Surface and side chain: replacements in a minibinder for a DUF72 domain protein

The surface this binder covers is built mostly from three loops of the target. Gly10 to Lys15 form one stretch, Tyr195 to Gln198 a second, and Asn227 to Met230 a third. Helices beside them add Lys42, Trp43, Lys71 and Arg72. It is a surface of exposed rings and greasy side chains with many positive charges around them, and Glu46 is a lone negative one. The target is a DUF72 domain-containing protein from the TACK group of archaea.

Everything here, structures and outcomes alike, is computed; nothing was measured in a laboratory.

Target sequence: MSMIKIGCCGFPVKKSVYYNEFEVVEVQKTFYDPRGVNTFRKWRDEAPQGFEFTIKAWQGVTHPMKSPTWKRYKGELKGSKDNYGLLKYTEEVKWAWEQTLEAADSLDADKIIVQLPPSLDWDSHHDDIIKTLEYMRGSGKKLIIEPRHSSWFKEDVYKLFRDMELTFCTDPFKNNIVDVGGDLIYLRLHGIGGYKYQYTDEDLKNLYNLVNKHINTSKMIYVMFNNVYMYDDAQRFKKLIS

The binder is a 74-residue minibinder of three helices. Helix 1 makes most of the contacts, and helix 3 adds a few through Leu59, Leu67 and Phe71. Each variant below is compared with the working design, which at first is this one.

Starting binder: DDDDDDSDEDEYLLSQFRVRLVNILNAGQASEDGKVDFEKVRALIREYAGKLSEANRPLLQEILRDLMEAFGIN

Predicted complex (target, then binder):
């Protein structure tokens, strides 16, 4: 029997309100800057004991320095700026992963979402990608990879994910749910046509029909909203499936 | 120092700002002349600049730019 957890990518309301209404959040602050472990420990301490944090991996693992998202990072960097991101097999990406793990541990988070940039194609980079993913697996965390380049959506990649016990994360309105045979389905909903989108009742019913096909697979299923209206839409979906 | 209210309040305030900004942009595109009410946008920015920590005030302009691009404005 599967359990479904519904949440948001970030806190769209005060934390005290959010904790009363949801069982899970995906932390976004860690993507921009994984520092502040005292703040993350405070969040864990204030949250109910059964409440779950997942985190988005620091952009040092996934995004090159030319990405505008780096403007928010004000800390120091080790090594060469050119060696960050794109799952490069470098000491810099390994260090960035270790910073991500420190944040995860401070939140007592077992699941780390590794969202990849659209520019990272599989075919040109797969040797480095495989080495880096093997390094990251050594943490014992559940790695949830969200590719954004179409080259990842093929059987060779699915077989590798199965062998490495990785979770392949999709937006089910953009790409089919990719179930590689593990114990976890993790969905991120970015809005149909863009993050400004508000899901309709029919959209949410269709989402439920897709998720419901997996209910009897003994998997945990995460449905994580990441659109501007995510608070209301996640609440509406929660009511629909209750 | 400034530990108490920084990122906790700012995150939800920015989420709230995004919703209200998208509502203003949607209303402008649905209006008869198709024009955004930039006085409402400016008033919204000023309101949230007064609520946010100094460190996060620049994010209001980033969010505005990103949403205007998503709406095809400018």
């Amino acid at each position: 029997m599967s359990m479904i957890k519904i949440g948001c990518c970030g806190f769209p309301v005060k934390k005290s309100v959010y904790y009363n209404e949801f069982e899970v959040v995906e932390v976004q602050k860690t993507f921009y800057d994984p520092r502040g472990v005292n703040t993350f420990r405070k969040w864990r301490d204030e949250a109910p004991q059964g409440f779950e944090f997942t985190i988005k991996a620091w952009q040092g693992v996934t995004h090159p320095m030319k990405s505008p998202t780096w403007k928010r990072y004000k800390g120091e960097l080790k090594g060469s700026k050119d060696n960050y991101g794109l799952l490069k097999y470098t000491e810099e990406v390994k260090w960035a992963w270790e910073q991500t793990l420190e944040a995860a541990d401070s939140l007592d988070a077992d699941k780390i979402i590794v969202q990849l940039p659209p520019s990272l194609d599989w075919d040109s980079h797969h040797d480095d990608i495989i080495k880096t993913l093997e390094y990251m697996r050594g943490s014992g965390k559940k790695l949830i990879i969200e590719p954004r380049h179409s080259s990842w959506f093929k059987e060779d990649v699915y077989k590798l994910f199965r062998d490495m016990e990785l979770t392949f994360c999709t937006d089910p309105f953009k790409n089919n749910i990719v179930d590689v045979g593990g114990d976890l389905i993790y969905l991120r909903l970015h809005g149909i046509g863009g993050y400004k989108y508000q899901y309709t009742d029919e959209d949410l019913k269709n989402l439920y029909n897709l998720v419901n096909k997996h209910i009897n697979t003994s998997k945990m299923i995460y449905v994580m909203f990441n659109n501007v209206y995510m608070y209301d839409d996640a609440q509406r979906f929660k009511k629909l499936i209750s | 120092d400034d530990d108490d209210d920084d990122s906790d309040e700012d995150e939800y305030l920015l989420s709230q700002f995004r919703v209200r900004l998208v509502n203003i942009l949607n209303a402008g595109q649905a209006s008869e002349d198709g024009k955004v009410d930039f006085e409402k946008v400016r008033a919204l920015i000023r309101e949230y600049a007064g609520k946010l920590s100094e460190a996060n005030r620049p994010l209001l302009q980033e969010i505005l730019r990103d949403l205007m691009e998503a709406f095809g404005i400018n």

1. Is replacing aspartate 8 with arginine, together with glutamate 62 to glutamine, likely to be harmful to binding? Binder Asp8, on helix 1, forms a salt bridge with the target's Lys15 and a hydrogen bond to its Trp43. Glu62, on helix 3, only grazes the target's Arg72. Prediction: yes, likely harmful, and by a wide margin; the working design stays as it is. The model finds no reliable placement for the variant, so new contacts can't be read. Arginine probably repels Lys15, where aspartate attracted it.

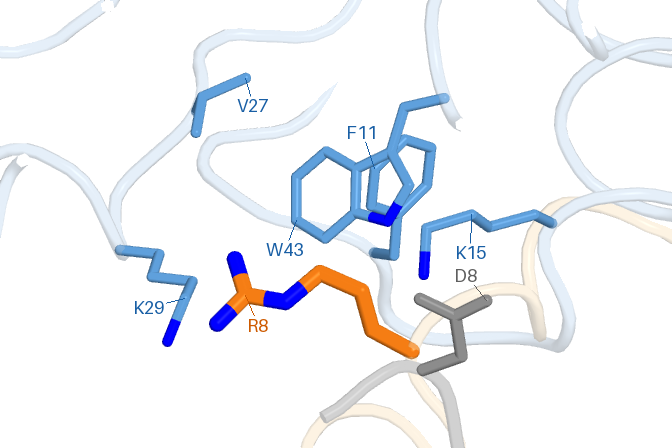
Aspartate 8 to arginine, with the target's Phe11, Lys15, Val27, Lys29 and Trp43; old side chain gray, new one orange, target residues blue. Dashes in these pictures mark polar contacts in a single prediction; the discussion ignores those that don't recur across predictions.

2. Is it true that glutamate 11 to leucine plus tyrosine 12 to methionine would leave binding to the target unaffected? On helix 1, Glu11 packs against the target's Gly10 and Phe11 and hydrogen-bonds to the backbone of Phe11, while Tyr12 lies on Val13 and Lys14. Prediction: no, binding would drop sharply, and neither replacement is kept. The binder takes up a different pose, with Leu11 against the target's Tyr195, Asn226, Asn227 and Met230, and Met12 just brushing Phe11 and Met230. Leucine cannot replace glutamate's side-chain hydrogen bond, which may help explain the shift.

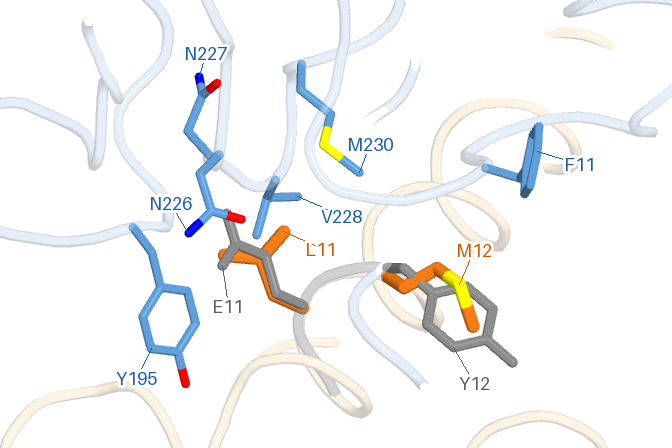
Glutamate 11 to leucine and tyrosine 12 to methionine, with the target's Phe11, Tyr195, Asn226, Asn227, Val228 and Met230.

3. Would it be possible to say how binding shifts, if at all, with glutamate 11 to asparagine and valine 19 to isoleucine? Glu11 is the residue bonded to the backbone of the target's Phe11; Val19, further along helix 1, packs on Val228 and Tyr229. Prediction: it shifts downward, a long way, so the working design is unchanged. No trustworthy pose emerges. Asparagine is shorter than glutamate and uncharged, so it may not reach the same partner; the part played by isoleucine is unclear.

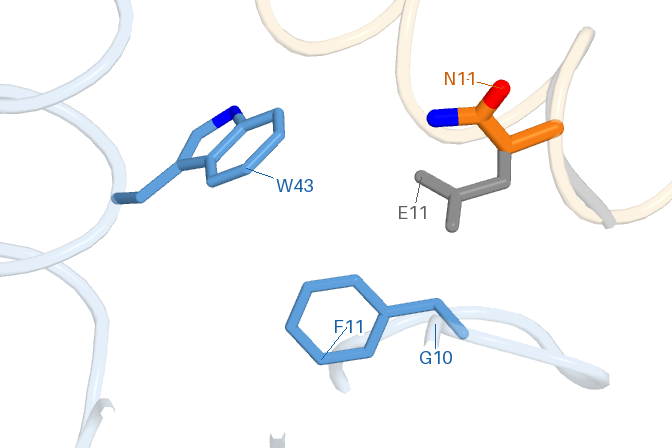
Glutamate 11 to asparagine, with the target's Gly10, Phe11 and Trp43.

4. Estimate whether tyrosine 12 to histidine with glycine 50 to aspartate improves, impairs or maintains binding. Tyr12 covers the target's Val13 and Lys14, whereas Gly50, on helix 2, has no steady contact with the target. Prediction: likely impairs, severely, and both replacements are dropped. The variant's pose is too uncertain to interpret. Histidine has a smaller, more polar ring than tyrosine and may cover the loop less well, but the contacts cannot say what aspartate 50 contributes.

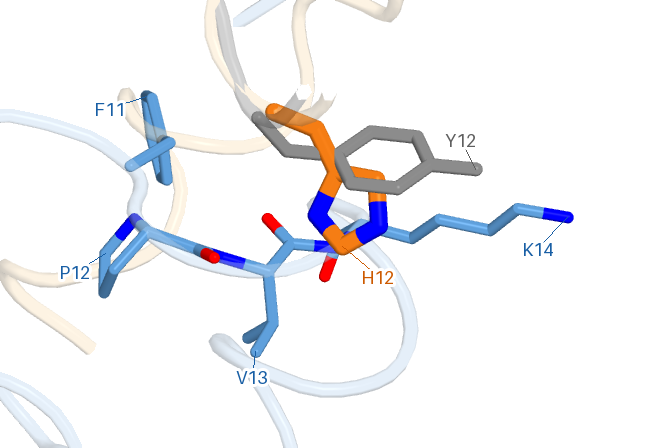
Tyrosine 12 to histidine, with the target's Phe11, Pro12, Val13 and Lys14.

5. Is the variant with arginine 18 to histidine and valine 22 to leucine a weaker or stronger partner for the target? Both positions are on helix 1. Arg18 packs on the target's Val228, and Val22 on Lys196, Val228 and Tyr229. Prediction: weaker, it appears, and by a large amount; the working design carries on as before. Again the model gives no dependable placement. Leucine is bulkier than valine and may crowd this contact, though histidine 18 could equally be at fault.

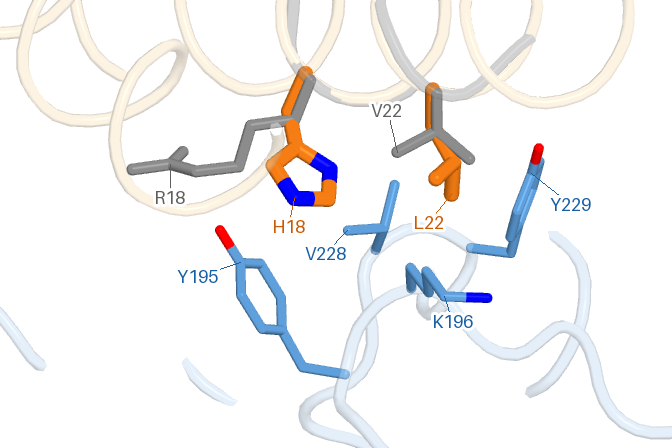
Valine 22 to leucine and arginine 18 to histidine, with the target's Tyr195, Lys196, Val228 and Tyr229.

6. What's the binding verdict on tyrosine 12 to isoleucine combined with valine 22 to serine? Tyr12 rests on the target's Val13 and Lys14; Val22 sits against Lys196, Val228 and Tyr229. Prediction: unfavorable, with much weaker binding, and nothing is carried forward. The new contacts cannot be resolved with confidence. Isoleucine gives up the aromatic ring and serine gives up greasy surface, so either loss could plausibly matter.

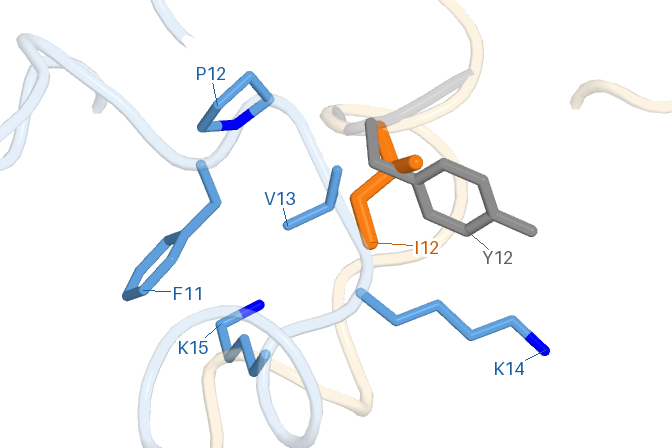
Tyrosine 12 to isoleucine, with the target's Phe11, Pro12, Val13, Lys14 and Lys15.

7. Is glutamate 62 to alanine, along with aspartate 66 to asparagine, likely to be harmful to binding? Both residues are on helix 3 at the edge of the interface, Glu62 skimming the target's Arg72 and Asp66 its Tyr195. Prediction: yes, likely very harmful, so the working design keeps both acids. The variant has no well-defined pose. Two negative charges vanish beside a positively charged surface, a possible cause, though such light contacts hardly account for so large a drop.

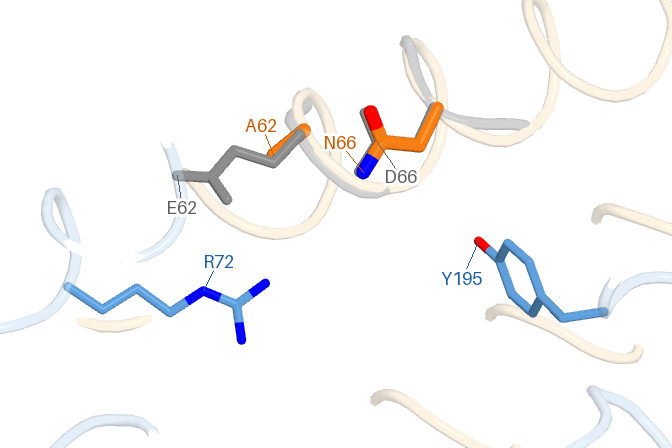
Aspartate 66 to asparagine and glutamate 62 to alanine, with the target's Arg72 and Tyr195.

8. Is it true that tyrosine 12 to tryptophan and arginine 18 to tyrosine would leave binding unaffected? Tyr12 packs on the target's Val13 and Lys14, and Arg18 on Val228. Prediction: no, binding would drop heavily, and the working design is retained. The model cannot place this variant securely. Tryptophan stays aromatic but is larger and lacks tyrosine's hydroxyl, so it may fit poorly; tyrosine 18 may share the blame.

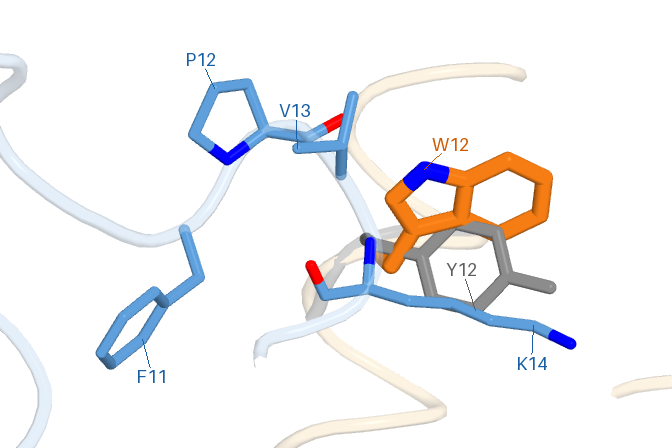
Tyrosine 12 to tryptophan, with the target's Phe11, Pro12, Val13 and Lys14.

9. How, if at all, does binding shift with aspartate 8 to threonine and phenylalanine 71 to leucine? Asp8 holds the salt bridge to the target's Lys15 and the hydrogen bond to Trp43; Phe71, on helix 3, packs against Lys196. Prediction: it shifts far downward, and neither replacement is adopted. The predicted pose is unreliable. Threonine has no charge with which to pair with Lys15, a likely cost, while leucine removes an aromatic ring whose importance this pair cannot isolate.

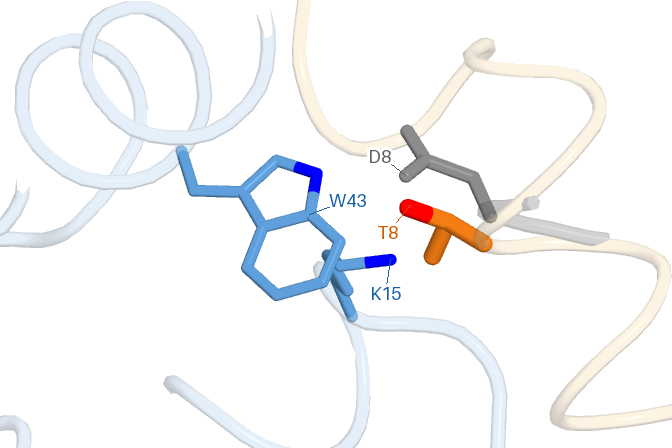
Aspartate 8 to threonine, with the target's Lys15 and Trp43.

10. Estimate whether arginine 18 to proline with asparagine 23 to threonine improves, impairs or maintains binding. Arg18 packs on the target's Val228, and Asn23, later on helix 1, hydrogen-bonds to Tyr229. Prediction: likely impairs, by a wide margin; the working design is untouched. No credible set of contacts remains to read. Proline is a poor fit inside a helix, so it may disturb helix 1 itself.

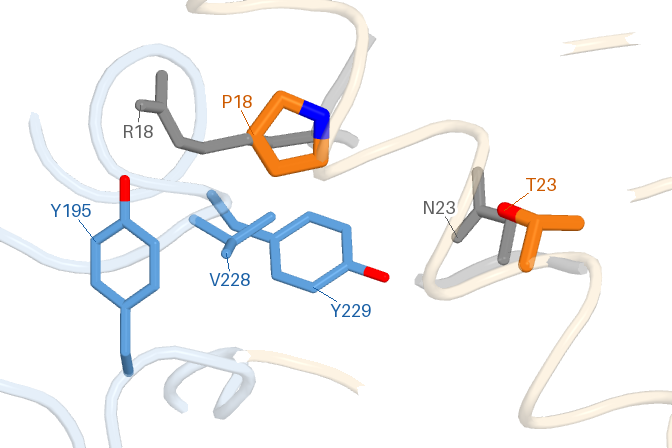
Arginine 18 to proline and asparagine 23 to threonine, with the target's Tyr195, Val228 and Tyr229.

11. Is the variant with serine 7 to leucine and asparagine 23 to phenylalanine a weaker or stronger partner? Ser7, near the start of helix 1, merely grazes the target's Lys29; Asn23 supplies the hydrogen bond to Tyr229. Prediction: weaker, it appears, and markedly so, which leaves the working design in place. The pose is not one to trust. Phenylalanine's side chain cannot hydrogen-bond as asparagine's does, a probable loss, and the effect of leucine 7 is unknown.

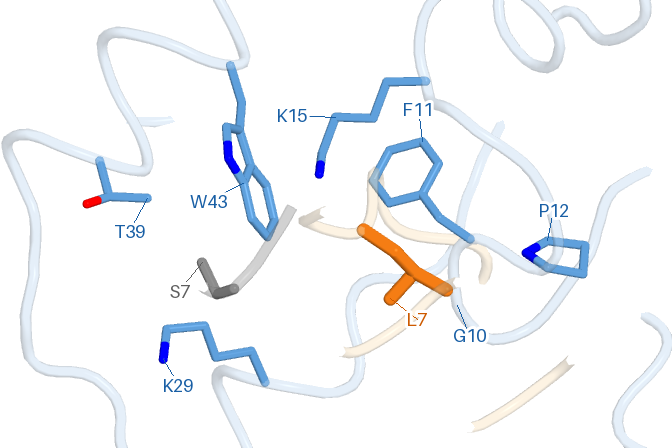
Serine 7 to leucine, with the target's Gly10, Phe11, Pro12, Lys15, Lys29, Thr39 and Trp43.

12. What's the binding verdict on asparagine 23 to alanine plus aspartate 66 to methionine? Asn23 is hydrogen-bonded to the target's Tyr229, and Asp66 makes slight contact with Tyr195. Prediction: unfavorable, with far weaker binding, and the working design stands. The model offers no firm placement. Alanine's side chain has nothing to hydrogen-bond with, which may contribute, but methionine also removes a negative charge.

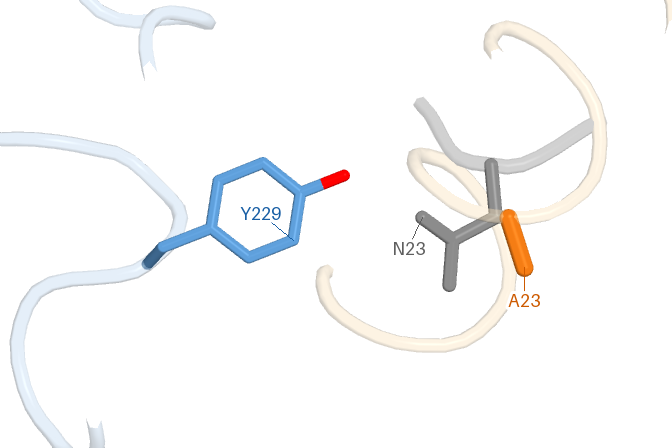
Asparagine 23 to alanine, with the target's Tyr229.

13. Is arginine 18 to glutamate, with glutamate 39 to alanine, likely to be harmful to binding? Arg18 packs on the target's Val228; Glu39, on helix 2, has no steady contact with the target. Prediction: no, likely beneficial, and strongly so. Both replacements join the working design. Glu18 still packs on Val228, Ala39 still touches nothing steadily, Asp8 gains a backbone hydrogen bond to Lys15, and Tyr12 now also packs on Pro12. A negative charge may suit this lysine-rich surface better than a positive one, but the pair leaves the credit undivided.

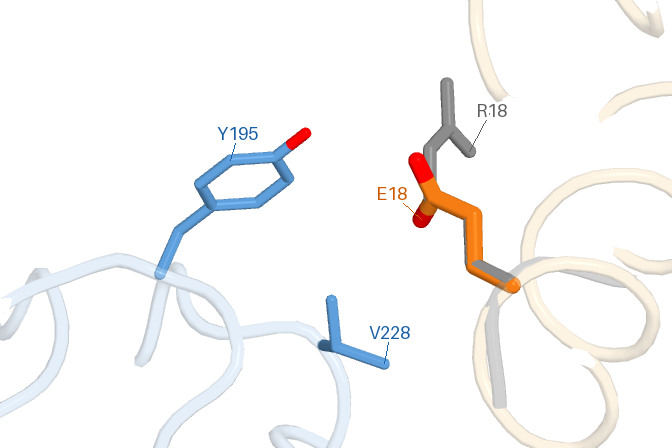
Arginine 18 to glutamate, with the target's Tyr195 and Val228.

14. Is it true that valine 22 to alanine and leucine 59 to tyrosine would leave binding to the target unaffected? In the updated working design, Val22 packs on the target's Lys196, Val228 and Tyr229, and Leu59, on helix 3, on Arg72. Prediction: no, binding would drop by a large amount, and neither replacement is kept. The variant's pose is not well determined. Alanine offers less greasy surface than valine, a plausible weakness; tyrosine 59 cannot be judged separately.

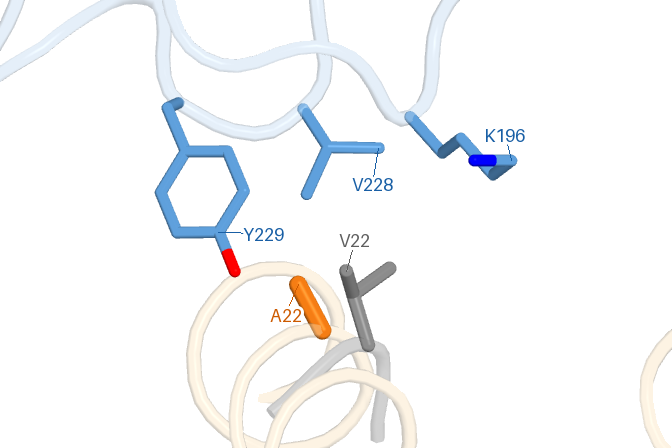
Valine 22 to alanine, with the target's Lys196, Val228 and Tyr229.

15. How does binding shift, if at all, with tyrosine 12 to serine and asparagine 26 to valine? Tyr12 packs on the target's Pro12, Val13 and Lys14 and shares a backbone-to-backbone hydrogen bond with Phe11; Asn26, toward the end of helix 1, only skims Tyr229. Prediction: it shifts steeply downward, so glutamate 18 and alanine 39 remain the only changes carried. No confident contacts can be listed. Serine is too small to cover what tyrosine covered, which probably hurts.

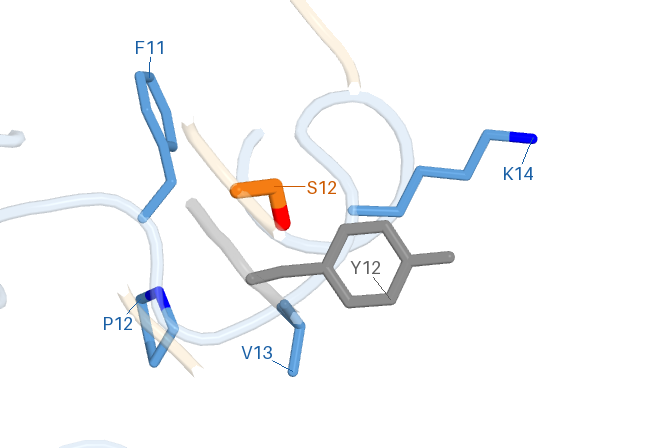
Tyrosine 12 to serine, with the target's Phe11, Pro12, Val13 and Lys14.

16. Estimate whether serine 15 to histidine with asparagine 26 to lysine improves, impairs or maintains binding. Ser15, on helix 1, packs on the target's Pro12, and Asn26 lightly touches Tyr229. Prediction: likely improves, clearly though less dramatically than a leap, and both replacements are carried forward. His15 packs on Pro12, Val228 and Met230 and hydrogen-bonds to the backbone of Val228; Lys26 hydrogen-bonds to the backbone of Lys196. Glu18 trades Val228 for Tyr195, with a hydrogen bond, while Tyr12 loses Pro12 and Val22 loses Lys196. Larger polar side chains probably reach more partners here, but the two are not separated.

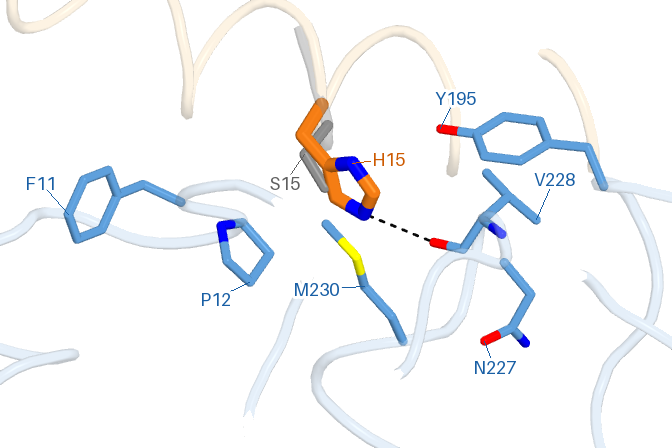
Serine 15 to histidine, with the target's Phe11, Pro12, Tyr195, Asn227, Val228 and Met230.

The best design overall is therefore the last working design, which carries histidine 15, glutamate 18, lysine 26 and alanine 39. It is predicted to bind far better than the starting binder.

Final binder: DDDDDDSDEDEYLLHQFEVRLVNILKAGQASEDGKVDFAKVRALIREYAGKLSEANRPLLQEILRDLMEAFGIN

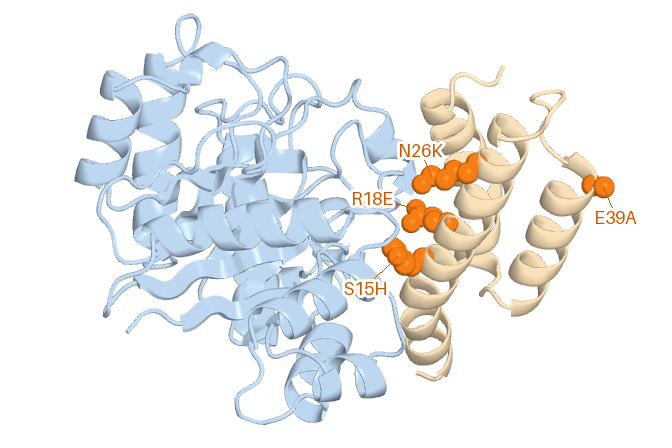
The whole final complex, target pale blue and binder pale orange, with the side chains that differ from the start as orange spheres.

What does this target want from a binder? The predictions favor an acid at position 8, facing Lys15 and Trp43, and glutamate at 11, bonded to the backbone of Phe11. They favor tyrosine at 12, over Val13 and Lys14: methionine, histidine, isoleucine, tryptophan and serine all appear in losing pairs. Valine at 19 and 22 suits Val228 and Tyr229, and asparagine at 23 suits Tyr229. Glutamate at 18, histidine at 15 and lysine at 26 accompany the gains, each with a partner that may share the credit. On helix 3, leucine 59, glutamate 62, aspartate 66 and phenylalanine 71 are best left alone, on thinner evidence. What to avoid is a positive charge facing Lys15, proline within helix 1, and swaps that strip side-chain hydrogen bonds or greasy cover from it. Because every variant changes two residues at once, these are leanings for each position, not proofs.